# Side-chain changes in an antibody Fv against a bacterial nucleotidyl transferase domain

The target is a bacterial protein containing a polymerase nucleotidyl transferase domain. The site is largely helical, with contributions from loops at both ends of the sequence.

Target sequence: MDWLTSEEIKAIGDFKKGVSHGLGENLKRLRLFGSKARGDYERESDLDVLVLVSERSYKIDRQITDVSADVMCEYLVRVSPFILTEEQYNMLKSLERRIIRDIEEEGVDL

Starting Fv: VH: QVQLQQSGAELVKPGASVKISCKASGYTFTGYFMNWVKQRPGKGLEWIGQIHPKNGETNYNGKFKGKATLTADKSSSTAYMQFSSLTSEDSAVYFCARDKTKYYGMFGYWGQGTTLTVSS VL: DIQMTQTTSSLSASLGDRVSISCRASQDILYDLNWYQQKPDGTVKLLIHYALVLDSGVPSRFSGSGFGTDYSLTITNLEQEDIATYFCQQDHGSPLTFGAGTKLEIK

Predicted structure:
Amino acid sequence: MDWLTSEEIKAIGDFKKGVSHGLGENLKRLRLFGSKARGDYERESDLDVLVLVSERSYKIDRQITDVSADVMCEYLVRVSPFILTEEQYNMLKSLERRIIRDIEEEGVDL
Amino acid sequence: QVQLQQSGAELVKPGASVKISCKASGYTFTGYFMNWVKQRPGKGLEWIGQIHPKNGETNYNGKFKGKATLTADKSSSTAYMQFSSLTSEDSAVYFCARDKTKYYGMFGYWGQGTTLTVSS
Amino acid sequence: DIQMTQTTSSLSASLGDRVSISCRASQDILYDLNWYQQKPDGTVKLLIHYALVLDSGVPSRFSGSGFGTDYSLTITNLEQEDIATYFCQQDHGSPLTFGAGTKLEIK
Repeated sequence: MDWLTSEEIKAIGDFKKGVSHGLGENLKRLRLFGSKARGDYERESDLDVLVLVSERSYKIDRQITDVSADVMCEYLVRVSPFILTEEQYNMLKSLERRIIRDIEEEGVDL
Repeated sequence: QVQLQQSGAELVKPGASVKISCKASGYTFTGYFMNWVKQRPGKGLEWIGQIHPKNGETNYNGKFKGKATLTADKSSSTAYMQFSSLTSEDSAVYFCARDKTKYYGMFGYWGQGTTLTVSS
Repeated sequence: DIQMTQTTSSLSASLGDRVSISCRASQDILYDLNWYQQKPDGTVKLLIHYALVLDSGVPSRFSGSGFGTDYSLTITNLEQEDIATYFCQQDHGSPLTFGAGTKLEIK
């Protein structure tokens, strides 16, 4: 994570803590991916974060997006959660979708 | 500025109970967990538990369940830790510490410590 | 419980030196590590959080590094005020746990 700004690292840390607190054991994995994980980003790029969960609901999605909004208000850093259940993740992986390859090959576990 | 002011040193006998206070100022008391930490020379630091003053929610280190009781008084902005059945193993310095943010165990602000001596 | 190990219990160095203090976790804690300074008078201060982030007001000669199970606190250009005991602490899992501390002495 040496290419990230101090504010981006703070934002990632606060996002992780907020989502971990809200979801408890429902949270299975957090993984940074996309241009910020590769180090080849444009200025003002979002932090794309896989949020892997055991269950999804409107309430769970709202909990996650509320944390990303709090982080934006605090640090002016956009965290874009990509929320999947384990079942959805495995389905996309079995279909060899490009997004899953990007996450697995270039991502950084948080 | 955030300040945590702890009660003074205690000298007590084995088997007694003691209640240590931590008075908070400079922030919204009900907005953050208050943590308690034990320090013995050579044993390092041990997290005892935390309390959220808004609703009284507590989380304890299993090692201190049944030994320590955490409470908070919103009207006085004061957190309390009470020990019962004291032994010499409880002799230590005890700190209150507030989380830096509302979400996790990163202790951004510390009280000055309270020395507890349990001696016959 | 996640055990935190600081193998060096005390460390002696000269003013102006660079020192590193190591901390090892019993499992991957994914950067969920904080560093604290305890001065000889007993006062405790947060230095580093999320393994890498300097807390507000902490001098830039302090830095954190590491990942996985292995983390370090580095102090450059040692000053007299850096005489203290340094503790790592994980906030990855409950209970929260600390290393045993590394006492830094100048001379």

Binder residues carry the prefix HC (heavy chain) or LC (light chain), and unprefixed residues belong to the target. Numbering is sequential along each chain. All structures and outcomes come from computational prediction, and none is measured in an assay. Each step is compared with the baseline, the best design up to that point.

## Step 1: arginine in place of LC Leu52

LC Leu52, in CDR-L2, only grazes Met1. With arginine, the modelled interaction gets stronger, and this variant becomes the baseline. The arginine hydrogen-bonds to the Leu4 backbone and packs against Ile9, suggesting that its length and polar tip suit the target's N-terminal segment. The pose also shifts and other contacts rearrange, so the gain may not be purely local.

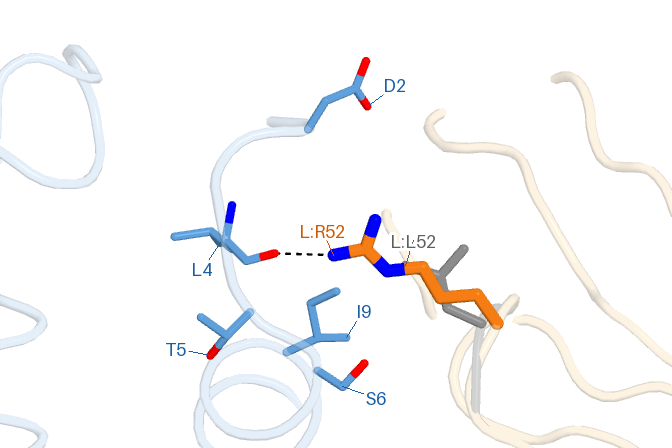
LC Leu52 (gray, old binder overlaid on the new pose) and its arginine replacement (orange) near the target's Asp2, Leu4 and Ile9 (blue). Dashes in these pictures mark polar contacts in a single prediction; a bond that most other predictions lack is treated as absent in the text.

## Step 2: tryptophan in place of LC Arg52

LC Arg52 bonds to the Leu4 backbone and rests against Ile9. Tryptophan is predicted to destabilize the complex severely, and the baseline keeps arginine. No reliable pose emerges; a rigid indole probably cannot reproduce arginine's reach and hydrogen bonding.

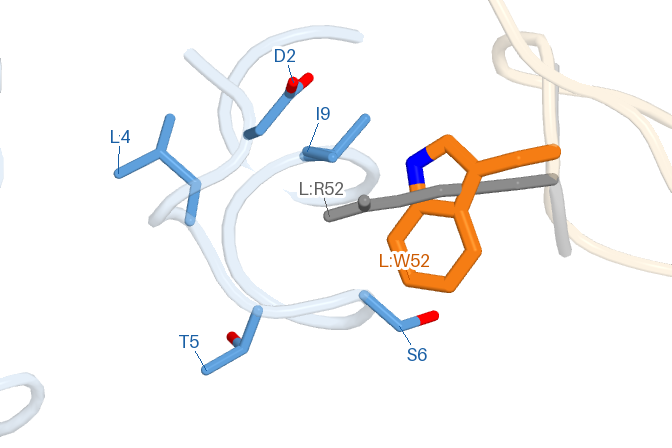
Tryptophan in place of LC Arg52, with Asp2, Leu4 and Ile9.

## Step 3: phenylalanine in place of LC Tyr31

In CDR-L1, LC Tyr31 hydrogen-bonds to the Met1 backbone and packs against Met1 and Ile9. Phenylalanine is expected to enhance affinity and is carried forward. The hydrogen bond disappears, but the ring now also contacts Ile12 and Gly13. Without the hydroxyl, it apparently settles better into this nonpolar patch.

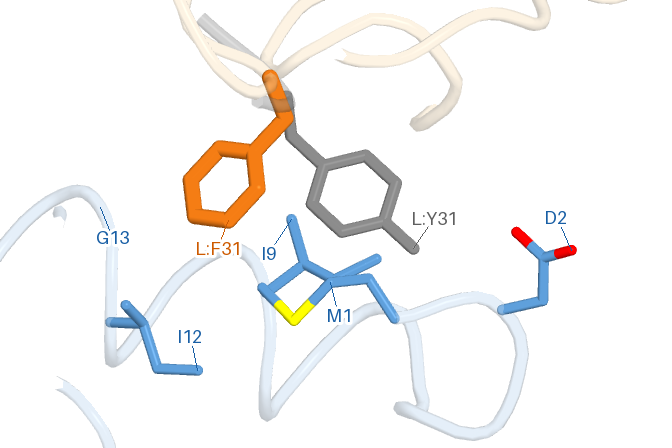
Phenylalanine in place of LC Tyr31, with Met1, Ile9, Ile12 and Gly13.

## Step 4: tryptophan in place of LC Tyr50

LC Tyr50, in CDR-L2, lies against Ile9, Lys10, Gly13 and Lys17, and hydrogen-bonds to both the side chain and backbone of Asp14. The tryptophan variant is far inferior by the score and is dropped. Its placement on the target is uncertain. The larger ring may fit poorly against the helix, and it lacks tyrosine's hydroxyl.

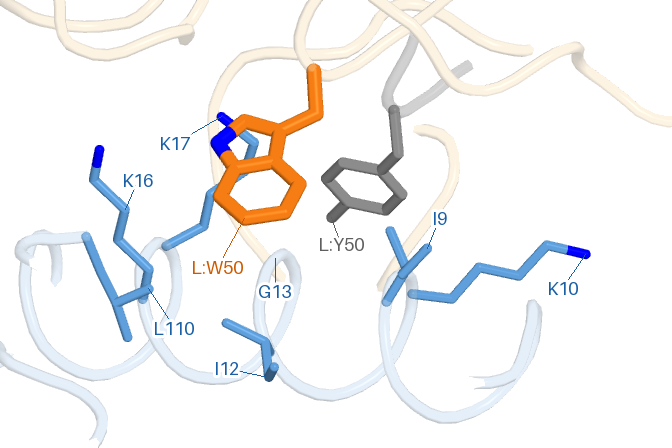
Tryptophan in place of LC Tyr50, with Ile9, Lys10, Gly13 and Lys17.

## Step 5: glutamate in place of HC Lys102

HC Lys102, in CDR-H3, packs against Asp70 and forms a salt bridge with it. Reversing the charge is expected to reduce affinity sharply, so lysine stays. Glutamate makes no consistent target contact, plausibly because Asp70 repels it.

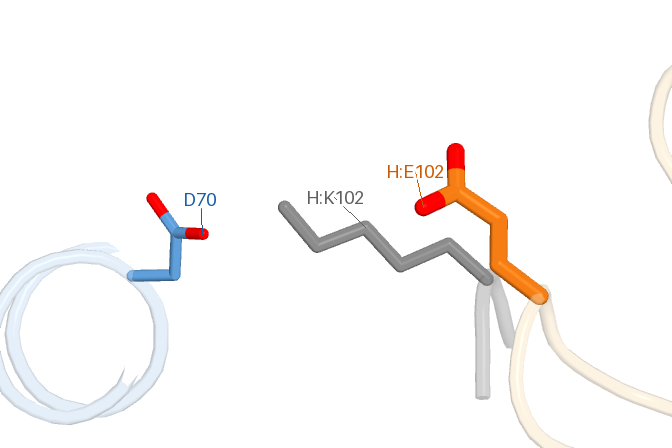
Glutamate in place of HC Lys102, with Asp70.

## Step 6: leucine in place of LC Arg52, glycine in place of LC His92

In the current baseline, LC Arg52 bonds to the Met1 and Leu4 backbones, packs against Asp2 and Ile9, and forms a salt bridge with Asp2. LC His92, in CDR-L3, hydrogen-bonds to Lys16. Together the changes are predicted to be very harmful, and neither is kept. The model cannot place this variant with confidence. Both changes remove polar side chains, and although step 1 suggests that leucine contributes to the loss, their shares cannot be separated.

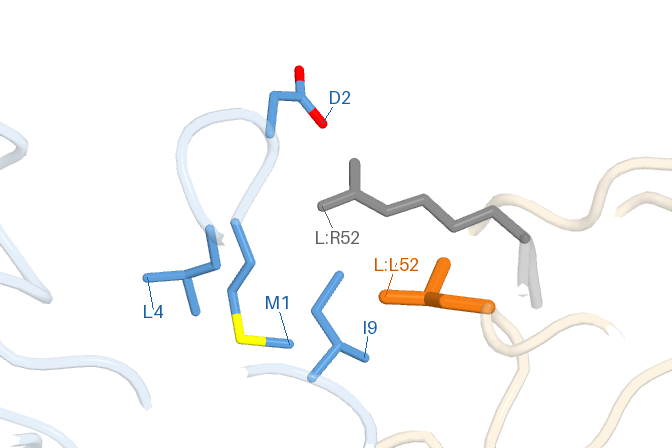
Leucine in place of LC Arg52, with Met1, Asp2, Leu4 and Ile9.

## Step 7: aspartate in place of HC Tyr104

HC Tyr104, in CDR-H3, packs against Lys17 and hydrogen-bonds to it through its own backbone. The modelled interaction gets weaker with aspartate, leaving the baseline unchanged. The backbone bond survives, but the packing goes and no salt bridge replaces it. HC Glu57 also loses contact with His21. Covering the lysine seems more useful here than offering it another negative charge.

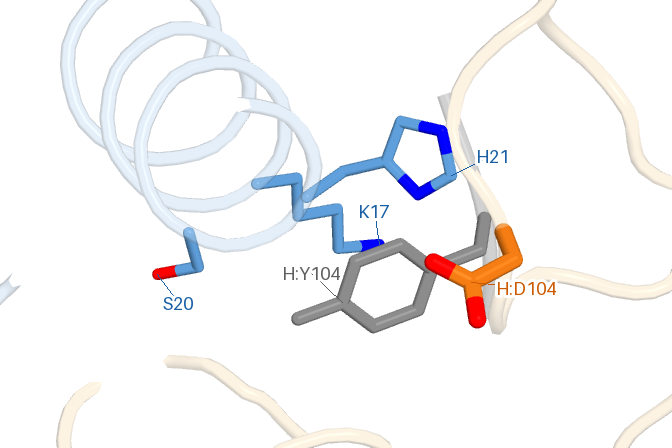
Aspartate in place of HC Tyr104, with Lys17, Ser20 and His21.

## Step 8: histidine in place of HC Tyr103, phenylalanine in place of HC Tyr104

HC Tyr103 rests on Asp14, Lys17 and Gly18, while HC Tyr104 packs against and bonds to Lys17. This pair of changes is predicted to destabilize the complex greatly and is discarded. Histidine loses the Gly18 contact, phenylalanine retains only the backbone bond, and LC Tyr50 no longer packs against Lys17. Poorer coverage of the helix is a likely cause, though neither change can be singled out.

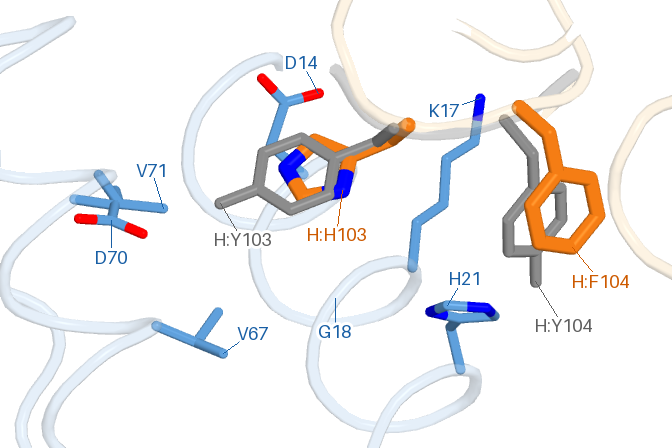
Histidine and phenylalanine in place of HC Tyr103 and HC Tyr104, with Asp14, Lys17, Gly18 and His21.

## Step 9: tyrosine in place of HC Gly105

HC Gly105, in CDR-H3, makes only marginal contact with Lys17. Tyrosine is much inferior by the score, so glycine remains. No dependable pose is found. The loop may need glycine's backbone flexibility or have no room for a side chain.

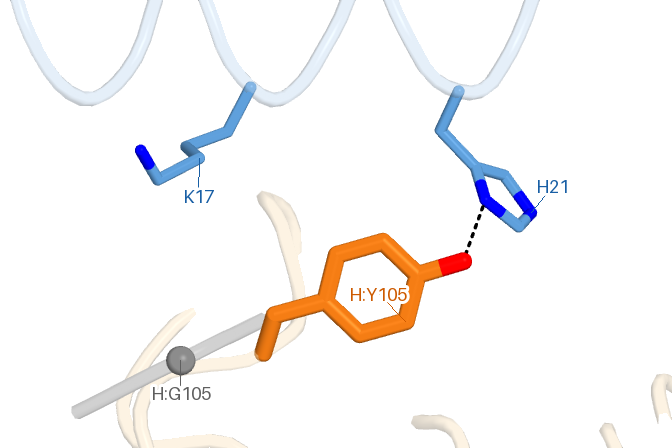
Tyrosine in place of HC Gly105, with Lys17 and His21.

## Step 10: arginine in place of HC Tyr104, phenylalanine in place of LC Tyr50

Both tyrosines contact Lys17, and LC Tyr50 also spans Ile9, Lys10 and Gly13 and bonds to Asp14. The modelled interaction gets much weaker, and both changes are rejected. Arginine scarcely reaches Lys17, while phenylalanine packs only against Ile12 and Gly13. The pose shifts, and HC Tyr103 meets His21 as HC Phe33 and HC Glu57 lose it. Repulsion from Lys17 and loss of the Asp14 bonds could each contribute.

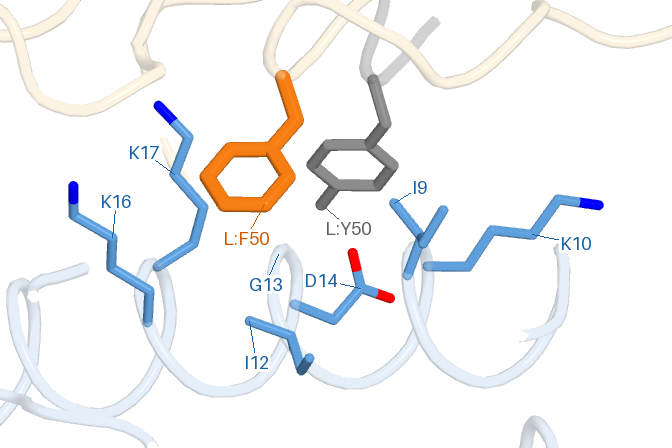
Phenylalanine in place of LC Tyr50, with Ile12, Gly13, Asp14 and Lys17.

## Step 11: tryptophan in place of HC Phe33, valine in place of LC Leu30

HC Phe33, in CDR-H1, packs against His21, and LC Leu30, in CDR-L1, against Asp109 and Leu110. The combination is predicted to be helpful and becomes the baseline. Tryptophan keeps the His21 contact, and valine touches only Leu110. Elsewhere, HC Met106 gains packing against Lys17, and LC Tyr50 bonds to the Gly13 backbone. The binder may seat more closely, but neither change can be credited alone.

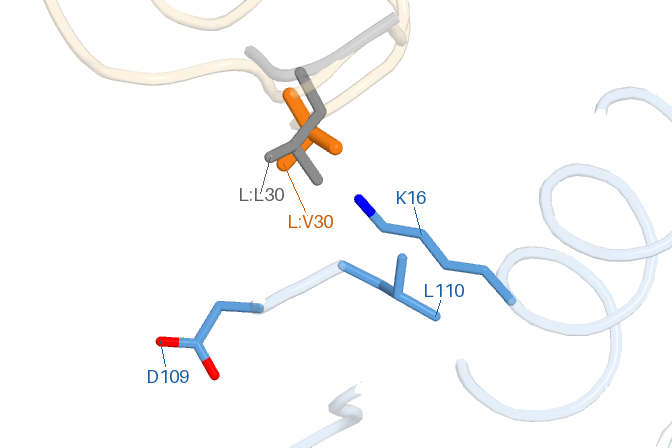
Valine in place of LC Leu30, with Lys16, Asp109 and Leu110.

## Step 12: serine in place of HC Gly105

HC Gly105 still only brushes Lys17. Serine is expected to reduce affinity substantially and is not adopted. It adds no contact, while HC Trp33 and HC Glu57 lose interactions with His21, and HC Lys102 loses its packing against Asp70. With the tyrosine result, this suggests that even a small side chain disturbs the loop.

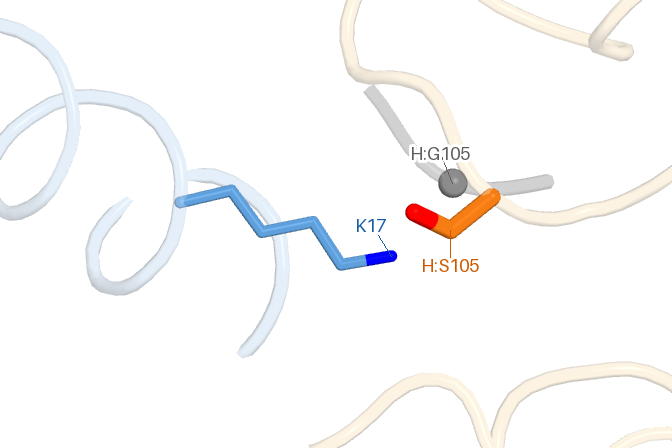
Serine in place of HC Gly105, with Lys17.

## Step 13: phenylalanine in place of HC Thr101

HC Thr101, in CDR-H3, lies at the fringe of Asp14 and Tyr75. The prediction for phenylalanine is strongly harmful, and the baseline stands. The ring barely engages either residue, and the same His21 and Asp70 contacts disappear as in step 12. Its own contacts do not explain the loss, which may reflect a displaced loop.

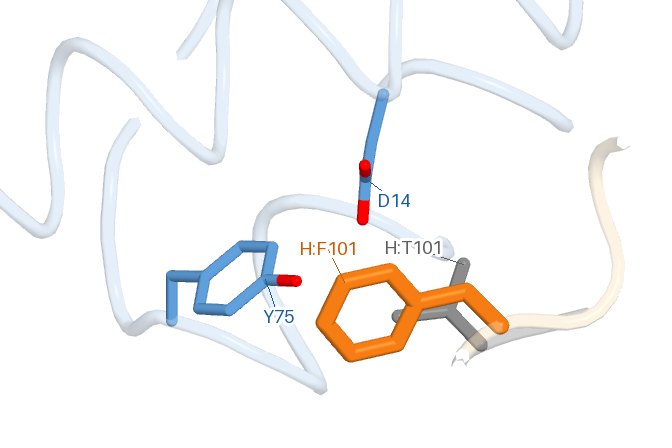
Phenylalanine in place of HC Thr101, with Asp14 and Tyr75.

## Step 14: tyrosines in place of LC Val53 and LC His92

LC Val53, in CDR-L2, sits against Ser6, Ile9 and Lys10, and LC His92 bonds to Lys16. The double change is predicted to be highly destabilizing and is set aside. The resulting pose is unreliable. Crowding by either ring, or loss of the Lys16 bond, could be responsible.

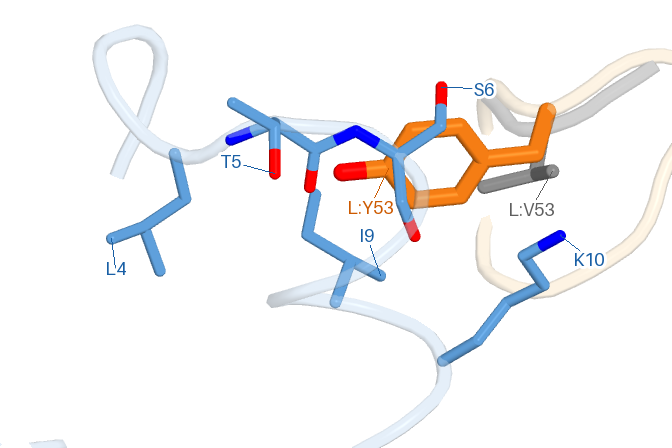
Tyrosine in place of LC Val53, overlaid on the earlier design's pose, with Ser6, Ile9 and Lys10.

## Step 15: tyrosine in place of LC Asp91

LC Asp91, in CDR-L3, forms a salt bridge with Lys17. With tyrosine, the modelled interaction is far weaker, so aspartate is retained. The new residue packs against Lys17 and bonds to it through its backbone, but HC Tyr104 loses both of its Lys17 contacts and HC Glu57 its His21 bond. A salt bridge gained between LC Arg52 and Asp2 does not compensate. The ring probably competes with HC Tyr104 while leaving the lysine without its charged partner.

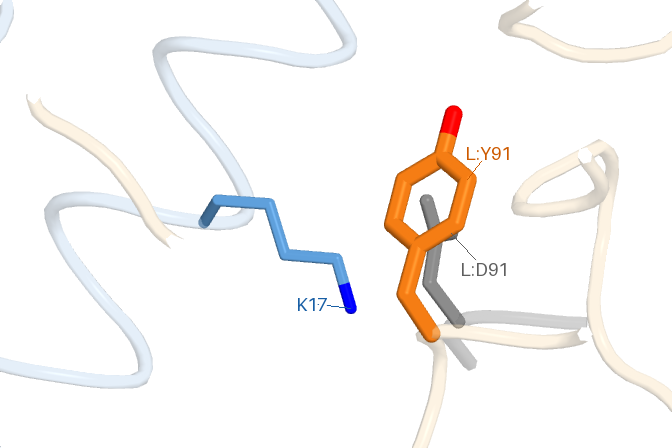
Tyrosine in place of LC Asp91, with Lys17.

## The resulting design and what the predictions favor

The best design is that of step 11, carrying HC Trp33, LC Val30, LC Phe31 and LC Arg52. It is far superior to the starting Fv by the score, and its interface is predicted with confidence.

Final Fv: VH: QVQLQQSGAELVKPGASVKISCKASGYTFTGYWMNWVKQRPGKGLEWIGQIHPKNGETNYNGKFKGKATLTADKSSSTAYMQFSSLTSEDSAVYFCARDKTKYYGMFGYWGQGTTLTVSS VL: DIQMTQTTSSLSASLGDRVSISCRASQDIVFDLNWYQQKPDGTVKLLIHYARVLDSGVPSRFSGSGFGTDYSLTITNLEQEDIATYFCQQDHGSPLTFGAGTKLEIK

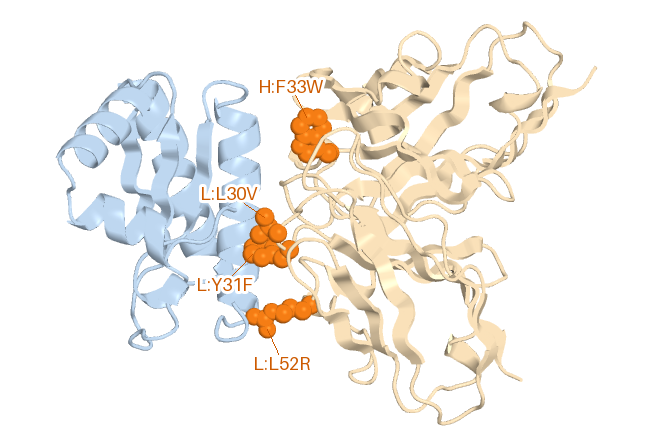
The whole final complex, with the target pale blue, the binder pale orange and side chains that differ from the start as orange spheres.

The predictions favor a binder that surrounds Lys17 with an acid, LC Asp91, and tyrosines at HC 103, HC 104 and LC 50, the last also bonding to Asp14. Toward the target's N terminus, they favor a long hydrogen-bond donor, LC Arg52, and a nonpolar ring, LC Phe31, over Ile9, Ile12 and Gly13. Asp70 calls for a positive partner, HC Lys102.

The preferred model also has LC Asp32 and LC His92 at Lys16, HC Trp33 and HC Glu57 at His21, and compact valines at LC 30 and LC 53, although none of these is tested in isolation.

The predictions argue against tryptophan at LC 50 or LC 52, acids at HC 102 or HC 104, large rings at HC 101 or LC 91, and replacing HC Gly105, whose slight contact with the target belies its apparent importance to the loop.